Mutating a minibinder against a CheW-like protein

The target is a CheW-like domain-containing protein from Ramlibacter, possibly a single domain of it.

Target sequence: MTAVSGTVPPPAQGSAGRGNFVVLRAGTLRLLLPHADVAAAEHIGEAPLGVAQAGIFELEVRGERRAVVALSEQLRPLERFPAGRFVLARLHGGEASFAWDEVRVLIDAAVEARPLPPAMRGAGSPIDGYVQLGEELLLCATAPRVLAYAAGAGDLT

Starting binder: MTKEERKEKLKKAFDKFIEKNYSKEKSPEVREKLAEAIKSKEEIFKDDDIDEVLEKLIEKLVKLFD

A model of the two together, with the target as the first chain:
Amino acid sequence: MTAVSGTVPPPAQGSAGRGNFVVLRAGTLRLLLPHADVAAAEHIGEAPLGVAQAGIFELEVRGERRAVVALSEQLRPLERFPAGRFVLARLHGGEASFAWDEVRVLIDAAVEARPLPPAMRGAGSPIDGYVQLGEELLLCATAPRVLAYAAGAGDLT
Amino acid sequence: MTKEERKEKLKKAFDKFIEKNYSKEKSPEVREKLAEAIKSKEEIFKDDDIDEVLEKLIEKLVKLFD
Repeated sequence: MTAVSGTVPPPAQGSAGRGNFVVLRAGTLRLLLPHADVAAAEHIGEAPLGVAQAGIFELEVRGERRAVVALSEQLRPLERFPAGRFVLARLHGGEASFAWDEVRVLIDAAVEARPLPPAMRGAGSPIDGYVQLGEELLLCATAPRVLAYAAGAGDLT
Repeated sequence: MTKEERKEKLKKAFDKFIEKNYSKEKSPEVREKLAEAIKSKEEIFKDDDIDEVLEKLIEKLVKLFD
């Protein structure tokens, strides 16, 4: 397409175009982040037991103690570890590892991100765009914004 | 649930979303953003049939920010 005059709105920052991405799923929420924002995923063999301490679970992975956070579909730290989350991925800029329902790496992918309509933008929102990829709706985000949003959602912090 | 009932449910959820995001500030800048948000909402819901992608997006965002 050579005449791009106003037919496609500019993508939100940190999203869109050809590149490497990671899809992170928490329940029905699917986030699309630049690959550089996410550390390599690792599989855990066993879920943490008990309830979180201030939103943080501790478990041992390969002989090392790890602080683990499980986010809800609202990107809120959970008090109970969700069933079936056996994949950890750390968001760069934070120290805790996040447990996800799914972590999928997209290499050299062409995505067409679109900005959120103004009606859907929220103050401090981690989401700055969306992509329809096949039947999946992915919400574009960046690690700093997700980390800030999850930390701010902790209320009494 | 009929299409009309689902559309009305989505509108109500969207209204709550807009109110939540603009309820705490009254500056002129927030008033301008609110006007843009209302106009954007009217554009999304102007037809009886909402684009399927936008419908999914509304549902996801309302749920995320609930």

All structures and changes in binding described here come from prediction, not measurement.

Q: What does I58->T, in the binder's third helix, do?

A: The design ranks about the same. Isoleucine rests against the target's M120, while the smaller, more polar threonine only grazes it, so this contact seems dispensable. The starting binder remains the working design.

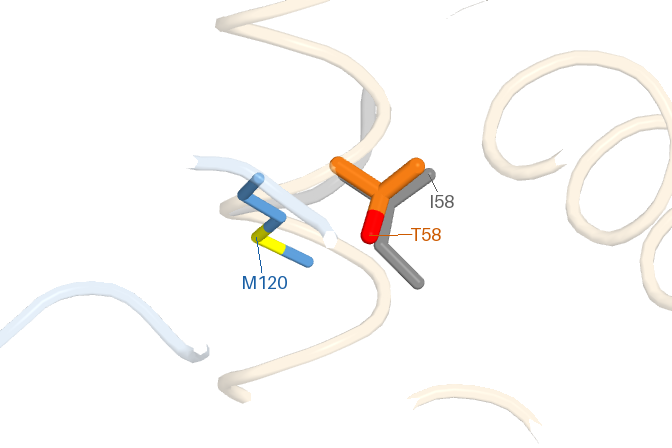
I58->T beside the target's M120, with the old side chain gray, the new one orange and target residues blue. Dashes in these pictures mark polar contacts in a single prediction; the text goes by what most predictions agree on, which may be fewer bonds.

Q: How does L61->Q, one turn along the same helix, fare?

A: It is a far poorer predicted binder and is dropped. L61 also lies against the target's M120, but with glutamine the binder can no longer be placed reliably. Burying a polar amide against a nonpolar surface is probably costly.

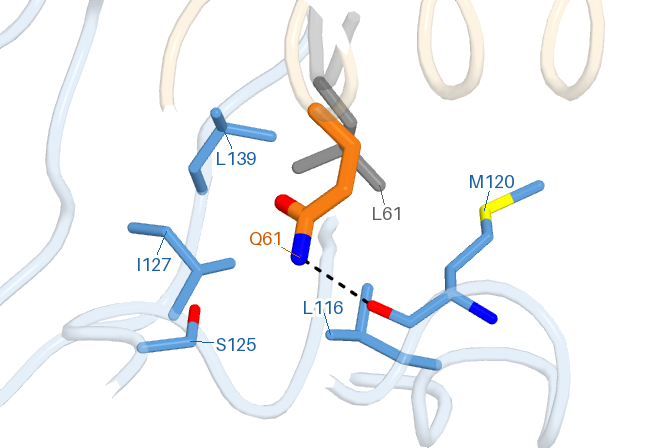
L61->Q with the target's L116, M120, I127 and L139.

Q: What about V53->E, early in helix 3?

A: The ranking hardly moves, and the working design stands. Valine meets the target's Y130 and Q132. Glutamate keeps the Y130 contact, and the binder's L61 picks up the target's L139. Position 53 may be exposed enough to leave a charge in water.

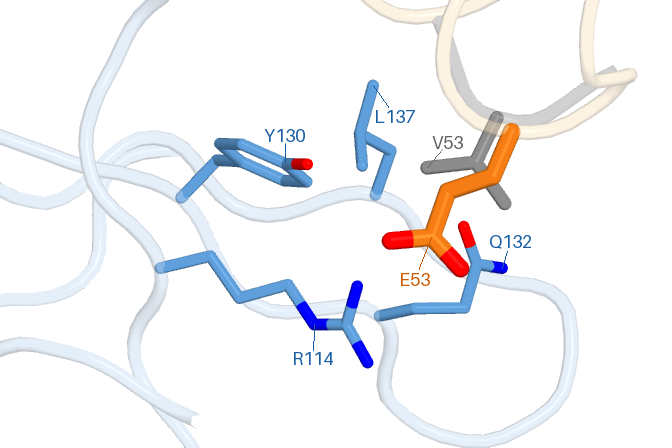
V53->E with the target's R114, Y130, Q132 and L137.

Q: What happens when I44->V in helix 2 is paired with L61->K?

A: The pair is computed to be strongly unfavorable and is discarded. I44 leans on the target's P117 and L61 on its M120, and the mutant has no dependable binding mode. Given the glutamine result, a charge at 61 is the likelier cause, though the shorter valine could contribute.

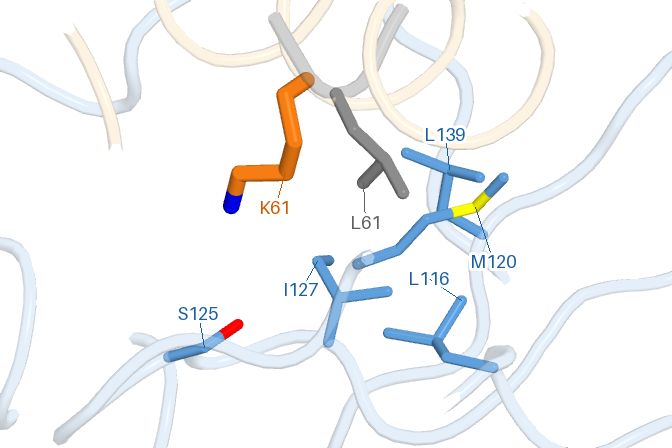
L61->K, laid onto the earlier design's pose, with the target's L116, M120, I127 and L139.

Q: What comes of Y22->F, in the loop after helix 1?

A: This design is a better predicted binder and becomes the working design. Tyrosine brushes the target's P118 and R121, and phenylalanine adds a light touch on A119. Losing the hydroxyl may suit this largely nonpolar stretch of target loop, but such faint contacts explain little.

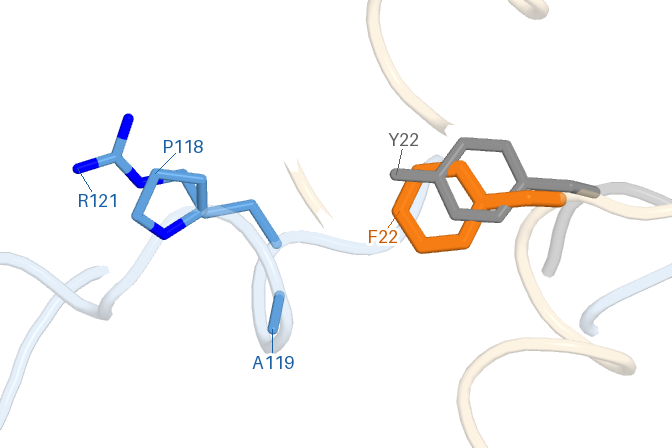
Y22->F with the target's P118, A119 and R121.

Q: How does K41->H in helix 2 compare?

A: It ranks far worse and is not kept. Lysine only skims the target's A119, yet with histidine the modelled complex becomes uncertain. The contacts do not account for so large a change.

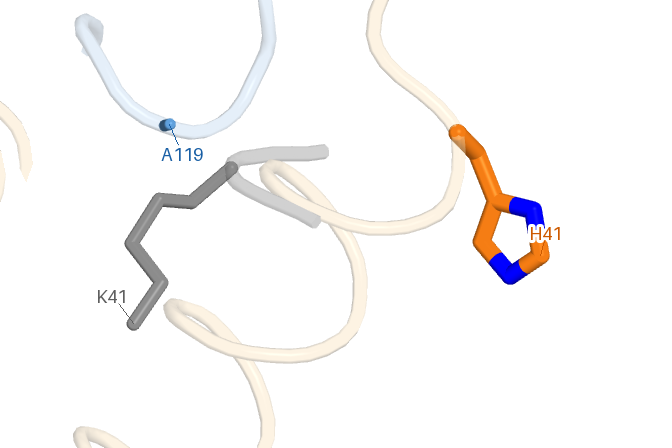
K41->H, laid onto the earlier design's pose, near the target's A119.

Q: What is the effect of F17->Y in helix 1?

A: The mutation is computed to be highly unfavorable, so phenylalanine stays. F17 sits against the target's M120, and no trustworthy arrangement emerges with tyrosine. The added hydroxyl may lack both room and a hydrogen-bond partner there.

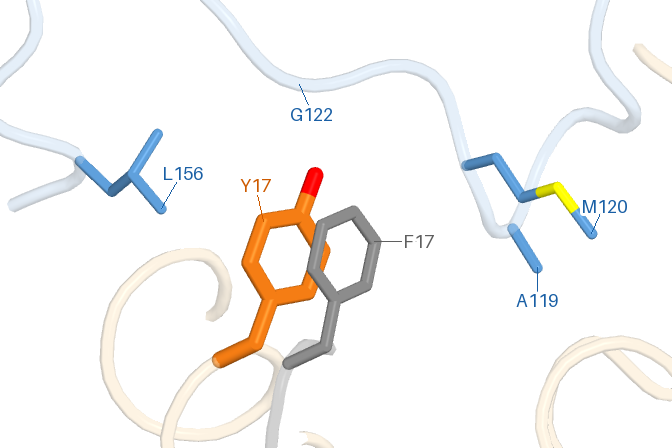
F17->Y, laid onto the earlier design's pose, with the target's A119, M120, G122 and L156.

Q: How do L57->D and K63->V, both in helix 3, fare together?

A: They give a much poorer predicted binder and are set aside. L57 nestles among the target's L116, M120, Y130 and L137, while K63 forms a salt bridge with the target's E73 and a backbone hydrogen bond to Q74. The mutant cannot be positioned with confidence. Either burying an acid or removing the salt bridge could be responsible.

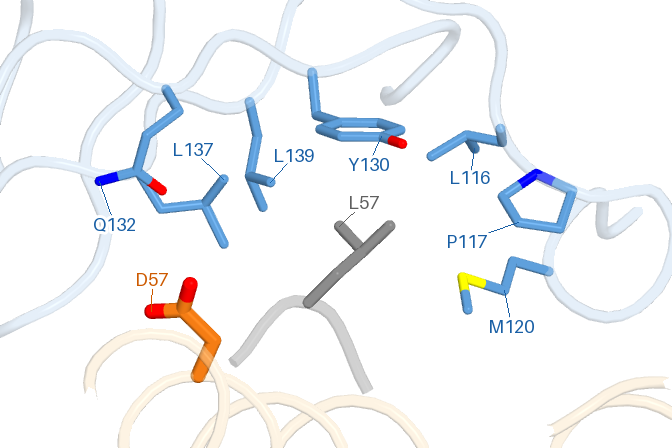
L57->D, laid onto the earlier design's pose, with the target's L116, M120, Y130 and L137.

Q: What follows from K60->A with L61->I, neighbors in helix 3?

A: The design ranks better, and both mutations are carried forward. K60 donates a hydrogen bond to the backbone of the target's T28, whereas alanine makes a nonpolar contact with L139. Isoleucine at 61 holds on to the target's M120, though not I127, and unlike glutamine or lysine it keeps the site hydrophobic.

Elsewhere, the binder's K56 gains a salt bridge and a backbone hydrogen bond with the target's E135, and L57 reaches P117. The binder's I58 and F65 let go of M120 and S125, respectively. The helix may be settling differently, and neither mutation can take sole credit.

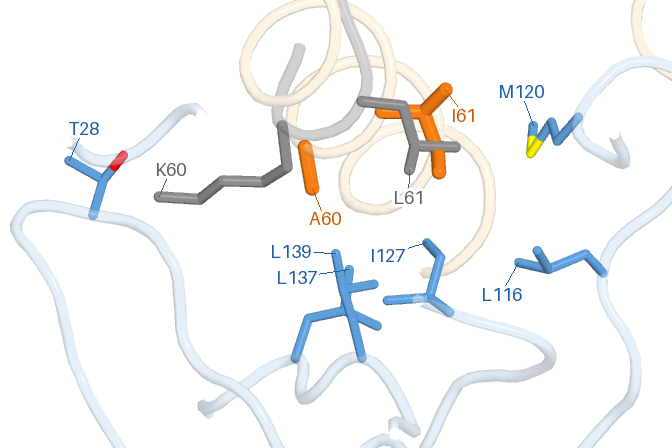
K60->A and L61->I with the target's T28, M120, I127 and L139.

Q: What does K41->H do in this new background?

A: It again ranks far worse and is left out. This time there is a modelled pose, in which histidine grazes the target's A119 just as lysine does. The contacts offer no explanation, although histidine's weaker tendency to form helices might matter.

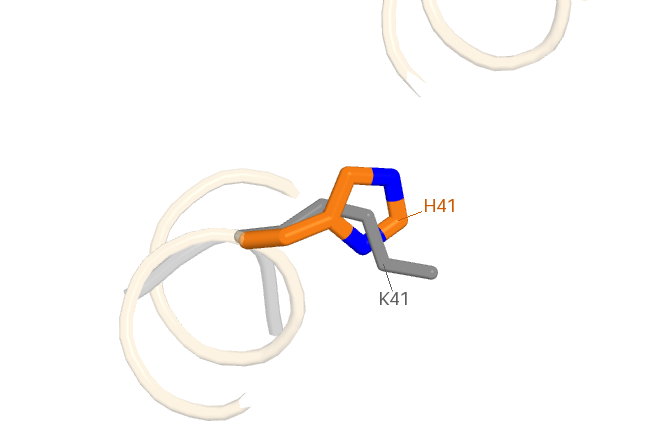
K41->H, with no target residue close enough to be drawn.

Q: What about F14->V in helix 1 together with K56->Q in helix 3?

A: The combination is computed to be very unfavorable and is dropped. F14 covers the target's A119 and M120, and K56 pairs with its E135 and lies along L137. The mutant has no convincing placement. Valine is much smaller than phenylalanine and less suited to a helix, and glutamine cannot form a salt bridge, so either could be at fault.

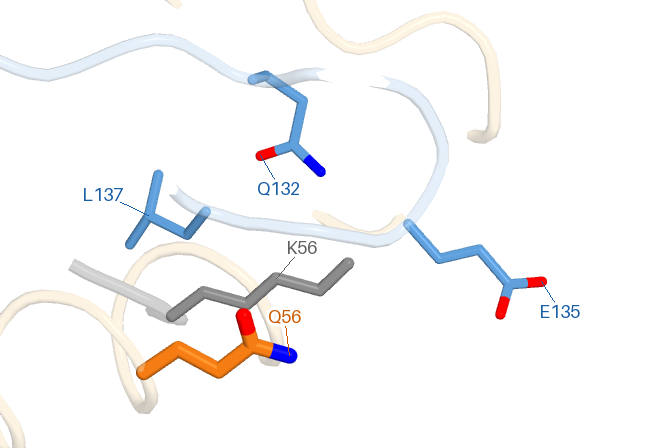
K56->Q with the target's Q132, E135 and L137.

Q: How does F14->L fare on its own?

A: The result is a better predicted binder and the new working design. Leucine keeps the target's A119 but gives up M120. The binder's I18 now meets A119, I58 returns to M120 and F65 to S125, and the binder's K20 is no longer near the like charge of the target's R76. The binder's A37 loses A119, and K56 loses its hydrogen bond to E135. A somewhat smaller hydrophobic side chain may let its neighbors fit more closely.

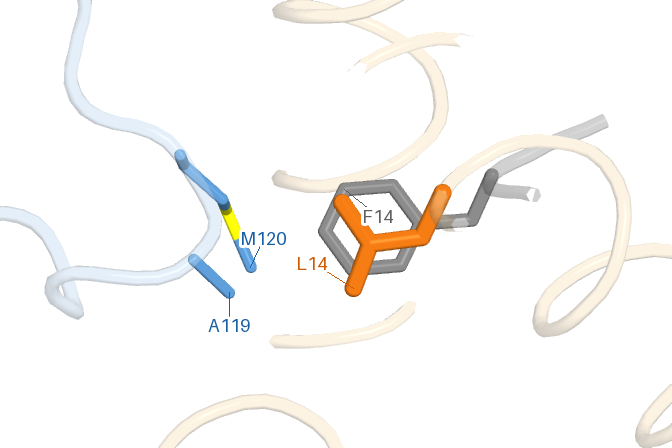
F14->L with the target's A119 and M120.

Q: What does the charge reversal K56->E do?

A: It is computed to be roughly neutral and is not adopted. By now lysine has only glancing contact with the target's Q132, E135 and L137. Glutamate lies against L137, while the binder's V53 loses Q132. Pairing with E135 appears unnecessary, which points tentatively to F14->V as the problem in the earlier pair.

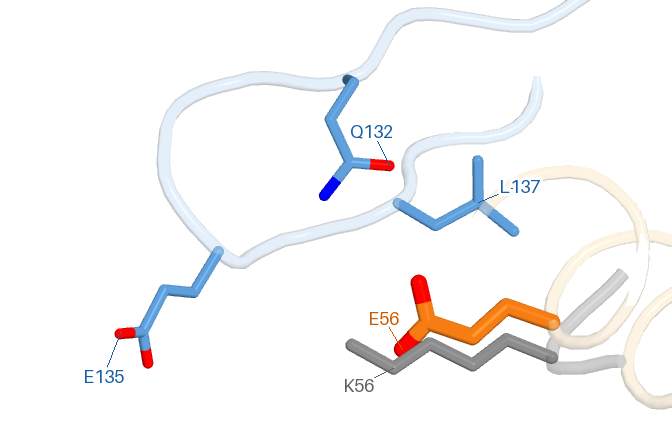
K56->E with the target's Q132, E135 and L137.

Q: What happens with N21->H, at the end of helix 1, and F65->M, at the end of helix 3?

A: This design ranks better, and the working design takes both mutations. N21 forms a hydrogen bond to the backbone of the target's R121, whereas H21 bonds backbone to backbone with A123. F65 touches the target's S125, P126 and Y149, and methionine trades P126 for G122. The binder's F17 and F22 also close in on G122, and F22 on A119. Flexible methionine may let the target loop nestle closer, but the two mutations are not tested separately.

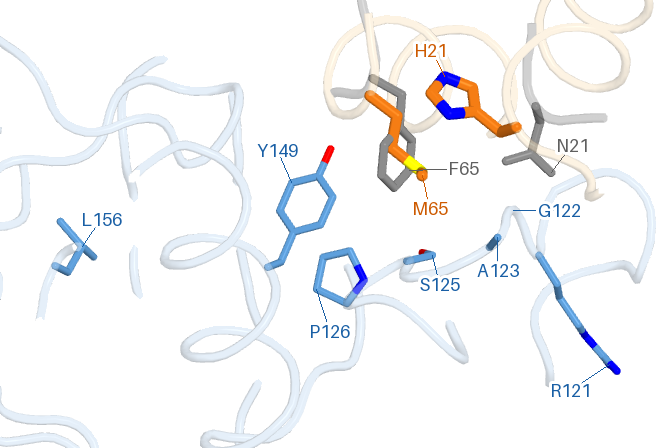
N21->H and F65->M with the target's R121, G122, A123, S125 and Y149.

Q: And K56->L?

A: The design ranks about level with the working design, which keeps lysine. The faint contacts with the target's Q132, E135 and L137 dwindle to a brush with L137. Positive, negative and nonpolar side chains perform alike here, suggesting a peripheral position.

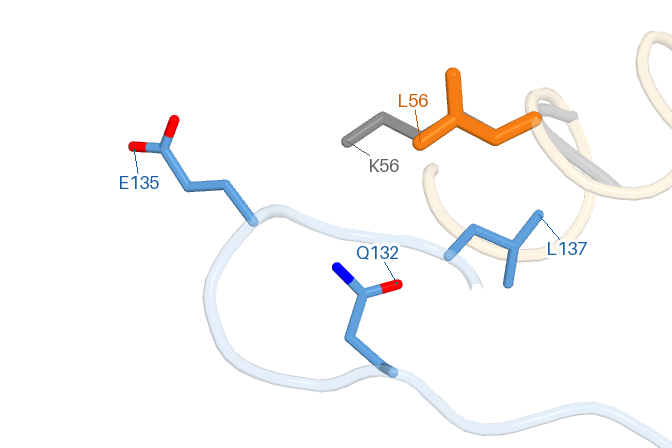
K56->L with the target's Q132, E135 and L137.

Q: What is the outcome of M65->T?

A: It gives a poorer predicted binder, so methionine stays. M65 spans the target's G122, S125 and Y149, while threonine scarcely reaches Y149. The binder's F17 and F22 lose G122, and H21 loses its bond to A123. A short, polar side chain seems unable to support this arrangement of the loop.

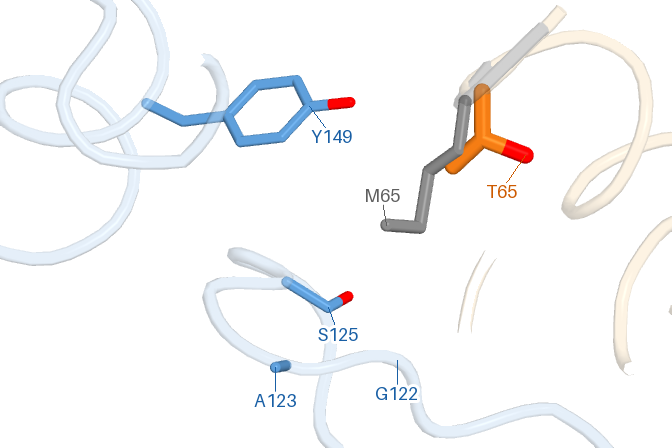
M65->T with the target's G122, A123, S125 and Y149.

Q: How does L54->M in helix 3 fare alongside M65->F?

A: The pair is computed to be unfavorable and is not retained. L54 only skirts the target's P117 and Y130, and methionine makes fuller contact with P117. Phenylalanine at 65 regains the target's P126 at the expense of G122. The binder's F17 also loses G122, F22 loses A119, and the bond from H21 to A123 disappears. The resemblance to M65->T suggests that losing methionine at 65 matters, though L54->M may share the blame.

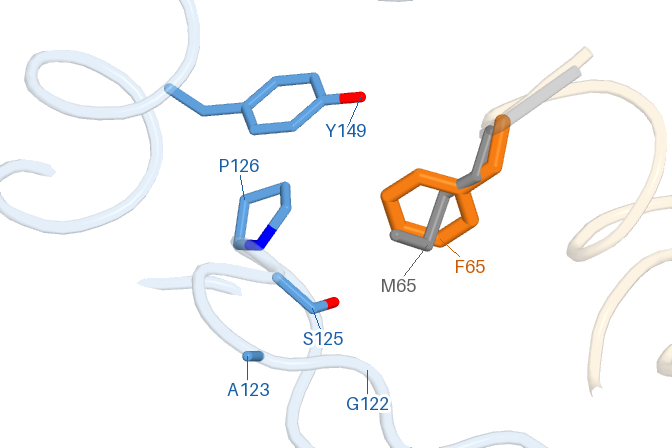
M65->F with the target's G122, S125, P126 and Y149.

Q: What does H21->L do?

A: It ranks worse, and histidine stays. Leucine lightly touches the target's R121 and G122, and the bond to A123 is gone. The binder's F17 slips from G122, and F22 from A119 and R121. Since the lost bond joins two backbones, histidine probably acts indirectly, by favoring a local shape that allows it.

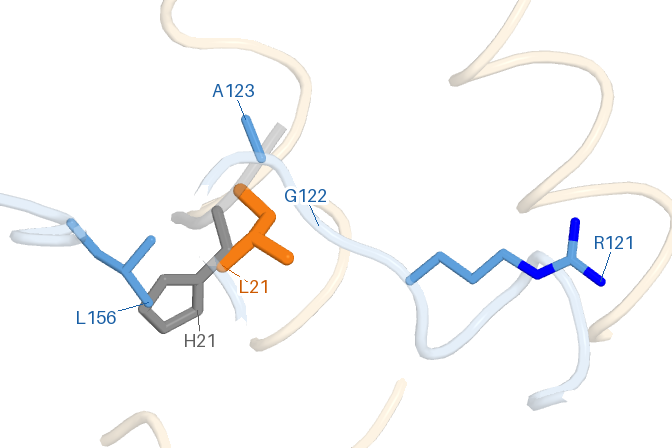
H21->L with the target's R121, G122 and A123.

The best design overall carries F14->L, N21->H, Y22->F, K60->A, L61->I and F65->M. It is a far better predicted binder than the start, and its interface is modelled with confidence.

Final binder: MTKEERKEKLKKALDKFIEKHFSKEKSPEVREKLAEAIKSKEEIFKDDDIDEVLEKLIEAIVKLMD

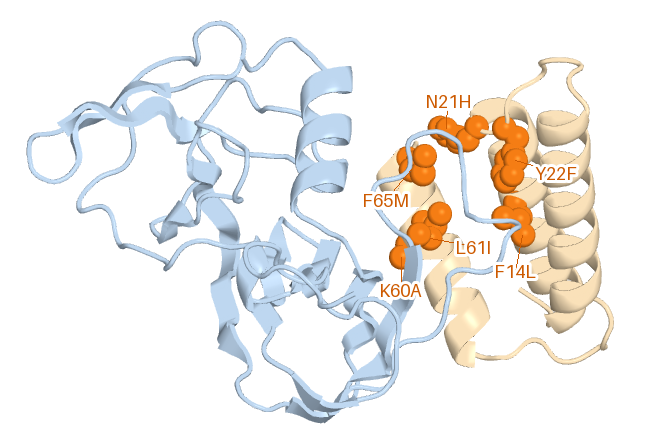
The final complex, with the target pale blue, the binder pale orange and side chains that differ from the start as orange spheres.

The predictions favor a mostly hydrophobic grip on the target loop from L116 to I127, centered on M120. The binder's F17, L57 and I61 surround that methionine, with L57 extending to the target's Y130 and L137. They favor phenylalanine at 17 and an aliphatic side chain at 61, and leucine is the safe choice at 57, although it is never changed alone.

Along the same loop, the favored binder residues are leucine at 14, phenylalanine at 22, histidine at 21 and long, flexible methionine at 65. Together they engage the target's A119, R121, G122 and A123. The binder's S40 adds a hydrogen bond to the backbone of A119, L64 lies against the target's L75 and I127, and K63 pairs with its E73, though none of these is tested alone. Alanine suits position 60 in company with I61, while positions 53, 56 and 58 tolerate the substitutions tried singly.

The predictions argue against polar or charged residues at 61, tyrosine at 17, histidine at 41, leucine at 21 and threonine at 65. Aspartate at 57 and valine at 14 are also suspect, on the weaker evidence of paired mutations.